Researcher: A phenylalanine on a target helix sits amid the hydrophobic patch that our 64-residue minibinder covers. The target is a PHP domain-containing protein from Bacillota.

Target sequence: MKLFADYHTHTLYSHGKGRVEDNVKAALKRGLEEVAITDHGPANPFVGIRGLKVLRKIKEEIYNCQKKYPSIKILLGLEANVITISGKLDISPRYIRELDLLLVGLHPGVIPGDSKSLINLTFKNWGSYFSQIIRKQVRFTNTLALINAVKRYPAHIVVHPGLKLSIDTPQLARICALRGVALEINSSHGEKTREYLKAALPGEVKFVINSDAHSPKEVGELEAGLDLAHSLGLEKERIINAR

Starting binder: MKLTKKEAYAMAALMAFYAKRYKDTMTPSTLEEFIELIKLFARSGGFSEEEIKKLVEKFKRKIN

Modeller: That is target F123, which meets binder helices 1 and 2. Residues numbered above 100 are the target's, and the rest are the binder's unless I say otherwise. Every structure and every shift in binding here is computed, with no measurement to confirm it.

Researcher: L37, on helix 2, rests against target I119, F123 and K124. What does L37Q do?

Modeller: It is predicted to diminish binding sharply, so the starting design remains the current lead. No reliable bound arrangement emerges, probably because a polar amide is costly to bury in this greasy spot.

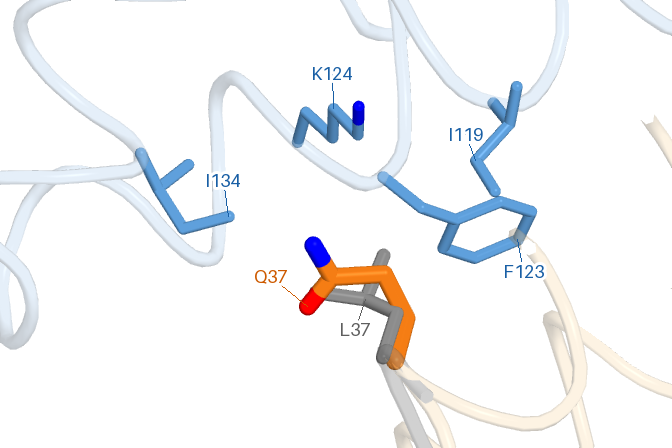
L37Q is overlaid on the earlier pose near target I119, F123, K124 and I134, with the old side chain gray, the new one orange and target residues blue. The close-ups each come from a single predicted structure, whose polar contacts are dashed; a bond that most other predictions lack is treated as absent in the text.

Researcher: F34, on the same helix, touches L118 and I119. How about F34Y?

Modeller: It ranks about the same and is not kept. Tyrosine retains both contacts and hydrogen-bonds to the backbone of S115 and I119, which may only repay the cost of taking its hydroxyl out of water.

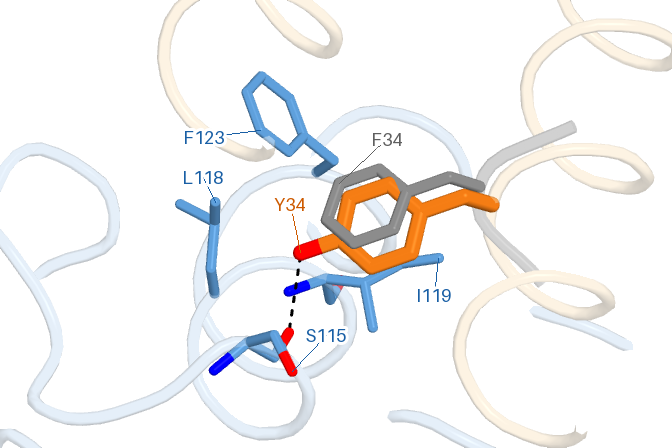
F34Y is shown with target S115, L118, I119 and F123.

Researcher: And F34H, replacing that same ring beside L118 and I119?

Modeller: The predicted effect is neutral, so F34 stays. Histidine touches I119 and F123, while Y18 and R21 gain target contacts and M11 and L14 lose F123. The position seems to tolerate different rings.

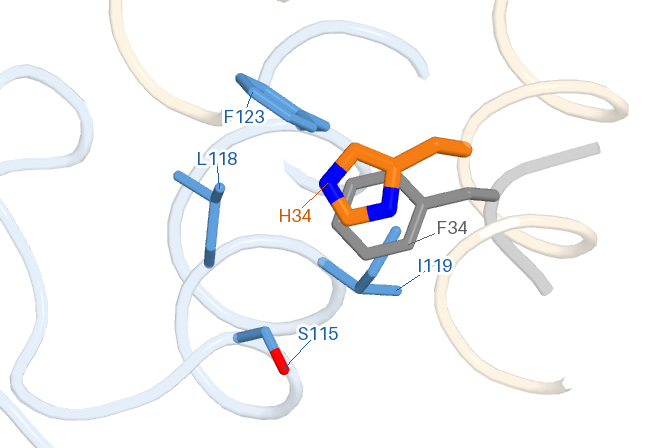
F34H is shown with target S115, L118, I119 and F123.

Researcher: On helix 1, M11 lies against F123 and W126. What comes of M11Y?

Modeller: This design is expected to be a stronger binder and becomes the current lead. Y11 touches only W126, where pairing aromatic rings may help. Elsewhere M15 reaches W126, R21 meets I111 and Y18 bonds to the G109 backbone, though some contacts go, including E33's salt bridge to K116.

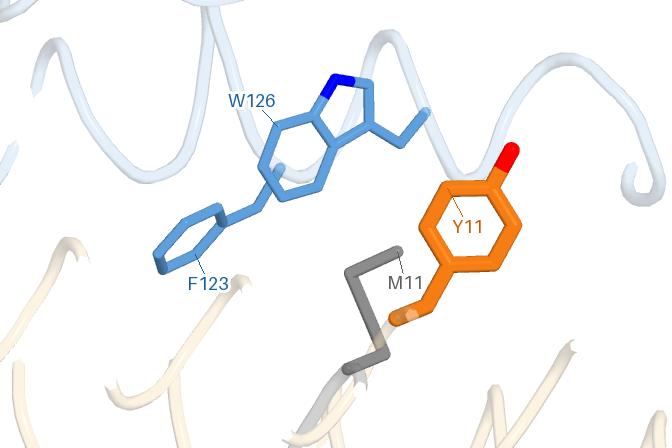
M11Y appears beside target F123 and W126.

Researcher: Back at L37, against I119, F123 and K124, what about L37S?

Modeller: It ranks far worse and is dropped. The binder cannot be placed with confidence. As with glutamine, losing hydrophobic bulk is the likely cause.

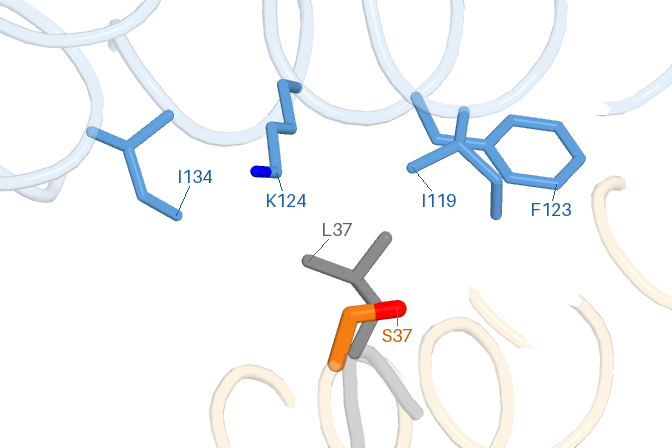
L37S is overlaid on the earlier pose near target I119, F123, K124 and I134.

Researcher: L3 in a loop and S44 on helix 2 both touch F130. What if L3M and S44N come together?

Modeller: The predicted effect is positive, and both join the current lead. Each new residue still touches F130. They may fit its ring more closely, but neither can be credited alone.

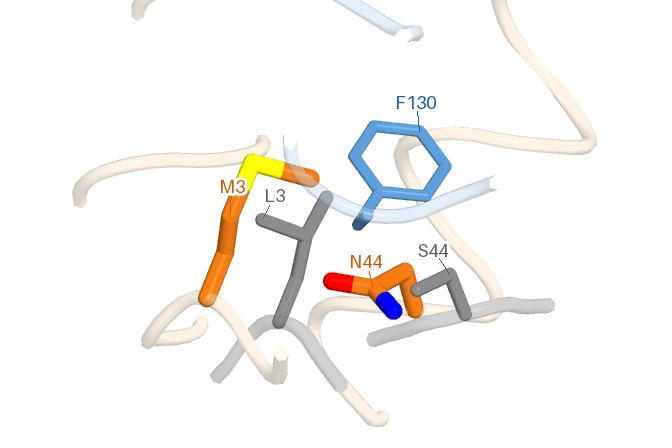
L3M and S44N are shown with target F130.

Researcher: T30, on helix 2, now contacts S115 and I119. How does T30M fare?

Modeller: It is expected to be a much weaker binder, so threonine stays. Methionine trades S115 for K116, and despite some gains elsewhere, R21 loses I111 and L40 loses I134. The longer side chain may nudge the binder out of position.

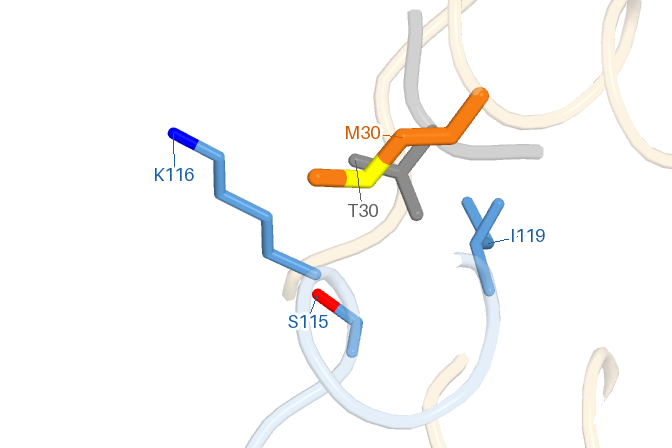
T30M appears with target S115, K116 and I119.

Researcher: R21, on helix 1, leans on I111 in a target loop. What follows from R21M?

Modeller: The predicted effect is strongly negative, and we keep arginine. Methionine finds no lasting target contact, and L40 loses F130. Arginine's reach may be what spans the gap to that loop.

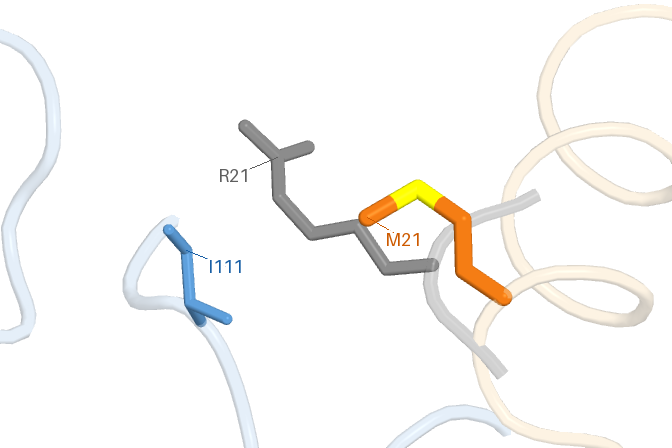
R21M is shown with target I111.

Researcher: L14, also on helix 1, touches W126. What about its isomer, with L14I?

Modeller: That ranks worse and is set aside. Isoleucine still meets W126, but R21 leaves I111. Branching next to the backbone may disturb how the helix sits.

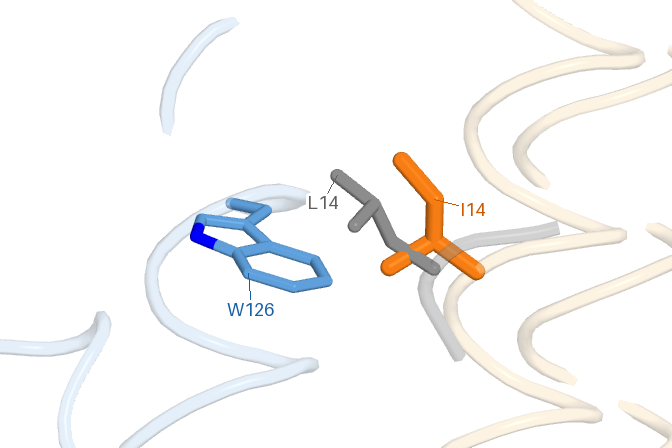
L14I appears beside target W126.

Researcher: Its neighbor M15 contacts F123 and W126. What happens with M15Q?

Modeller: The edit is predicted to diminish binding greatly and is discarded. There is no dependable complex to inspect. Glutamine is similar in length, so its polarity probably suits those aromatic rings poorly.

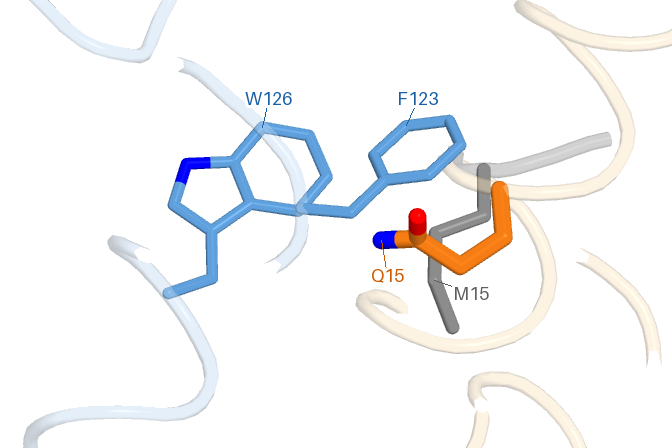
M15Q is overlaid on the earlier pose near target F123 and W126.

Researcher: Y18, on helix 1, touches G109, L118 and F123 and hydrogen-bonds to the G109 backbone. And Y18F?

Modeller: It ranks far worse, leaving the current lead unchanged. The ring keeps L118 and F123 but loses G109, suggesting that the hydroxyl anchors this helix to the target loop.

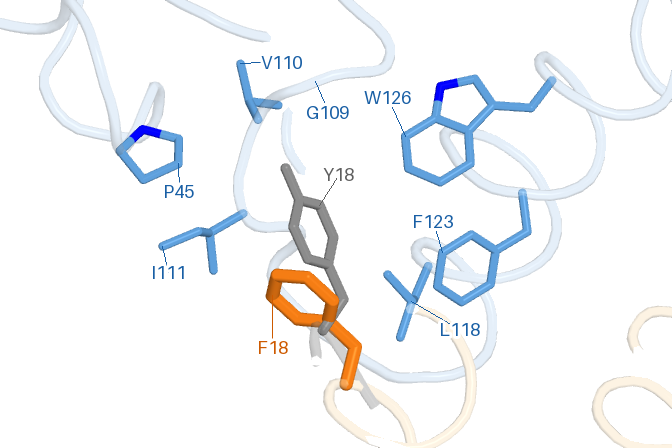
Y18F is shown with nearby target residues, including G109, I111, L118 and F123.

Researcher: On helix 2, L40 meets F130 and I134, while F41 covers W126, G127 and F130. What do L40A and F41Y do together?

Modeller: The design is expected to be a far weaker binder, and neither edit is kept. Its placement is uncertain. Lost leucine bulk, a buried hydroxyl or both could be responsible.

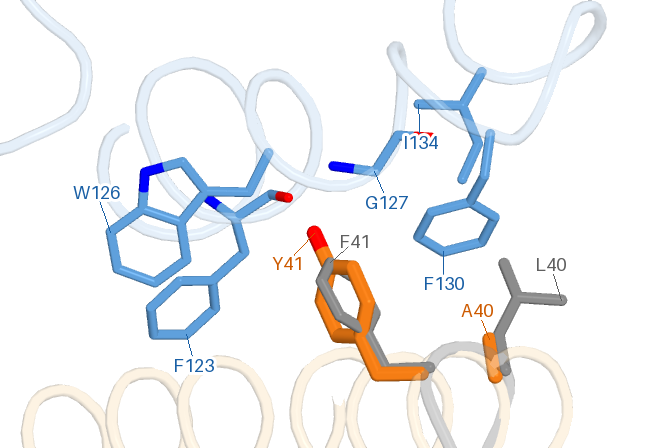
L40A and F41Y are overlaid on the earlier pose near target F123, W126, G127, F130 and I134.

Researcher: N44 sits against F130. How does N44K compare?

Modeller: The predicted effect is negative, so asparagine remains. Lysine only grazes F130 and S131. Y11 gains a bond to the F123 backbone, but L14 and F41 lose W126 and L40 loses F130, which suggests looser packing around these rings.

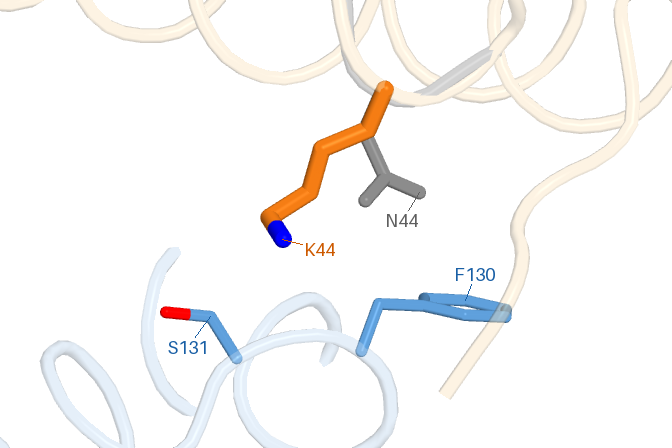
N44K is shown near target F130 and S131, with the old binder overlaid on the new pose.

Researcher: M1, at the binder's N-terminus, just brushes Y129 and F130. What about M1S?

Modeller: It is predicted to boost binding and enters the current lead. Serine is equally peripheral. Y11 shifts from W126 to F123, bonding to its backbone, and L14 regains F123, while F34 loses F123 and L40 loses F130. These contacts don't clearly explain the gain.

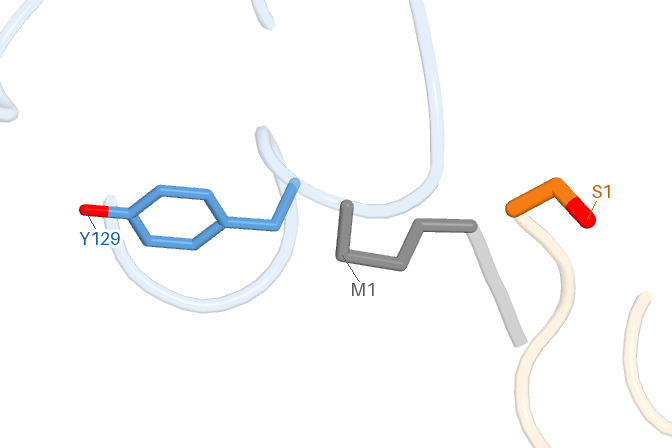
M1S appears with target Y129.

Researcher: F34 now touches S115, L118 and I119. What does F34I give?

Modeller: A design that ranks better and becomes the current lead. Isoleucine meets I119 and F123, and Y18 bonds to G109 and touches I111. Y11 returns to W126, with both it and L14 leaving F123. Histidine reaches the same partners without a gain in the earlier design, so a compact nonpolar shape may be what helps.

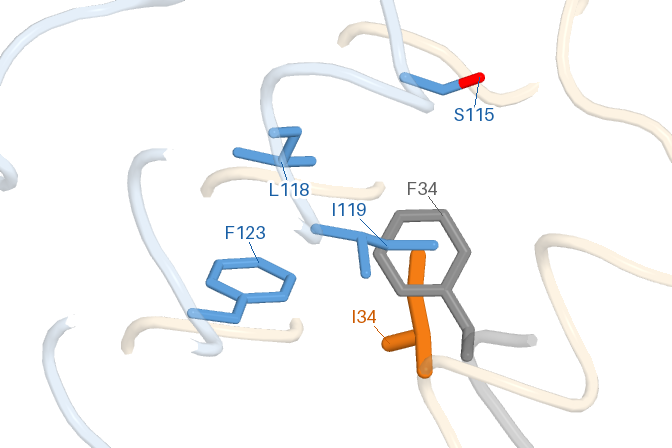
F34I is shown with target S115, L118, I119 and F123.

Researcher: Y22, on helix 1, hydrogen-bonds to the P112 backbone and lies along P112, D114, S115 and L118. What about Y22F?

Modeller: Predicted binding is essentially unchanged, and tyrosine stays. Phenylalanine loses the bond but keeps the packing, so this hydroxyl seems dispensable, unlike that of Y18.

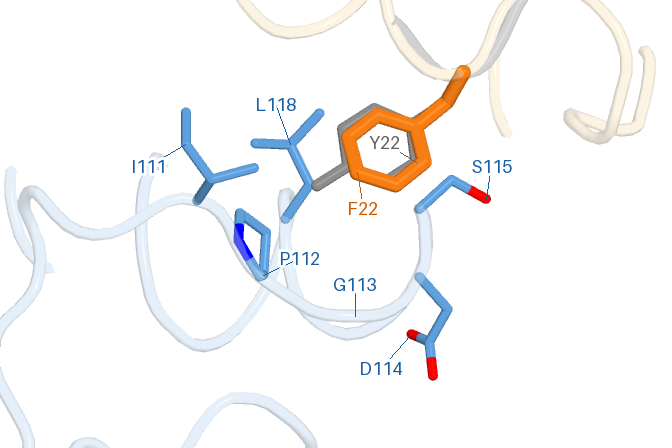
Y22F appears with nearby target residues, including P112, D114, S115 and L118.

Researcher: E33, on helix 2, touches I119 and forms a salt bridge with K124. How does E33R fare?

Modeller: It ranks far worse and is rejected. Arginine keeps I119 but loses the bridge, and a positive charge near lysine is probably unfavorable. A new contact between binder F17 and target F46 does not compensate.

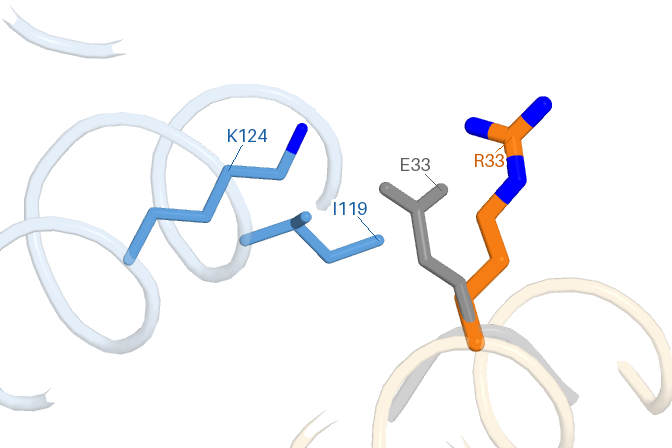
E33R is shown with target I119 and K124.

Researcher: E57, on helix 3, has no persistent contact with the target. And E57A?

Modeller: It ranks level with the current lead and is not adopted. Alanine makes no steady contact either, as fits a position away from the interface.

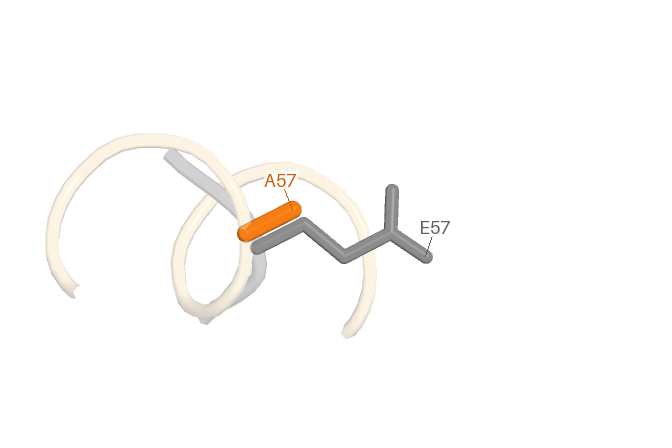
E57A is shown with no target residue close enough to draw.

Researcher: Which design is best overall?

Modeller: The one carrying M1S, L3M, M11Y, F34I and S44N. It ranks far better than the start, and its interface is predicted with confidence.

Its sequence: SKMTKKEAYAYAALMAFYAKRYKDTMTPSTLEEIIELIKLFARNGGFSEEEIKKLVEKFKRKIN

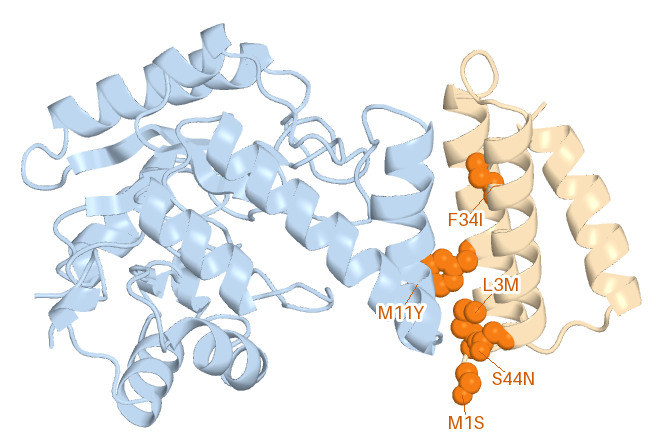
The whole final complex shows the target in pale blue, the binder in pale orange and the side chains that differ from the start as orange spheres.

Researcher: So what does this target want from a binder?

Modeller: The predictions favor a hydrophobic face over target I119, F123, W126 and F130. On the binder, that means tyrosine at 11, leucine at 14 and 37, methionine at 15 and isoleucine at 34. Around F130, they favor keeping L40 with F41, and M3 with N44, though each pair's members are not fully separated.

At the edges, they favor Y18's hydroxyl for the G109 backbone, R21 reaching I111, an acidic E33 facing K124 and a small residue such as threonine at 30, while either ring tried serves at 22. They argue against polar replacements at 15 and 37, isoleucine at 14, methionine at 21 or 30, and positively charged side chains at 33 or 44.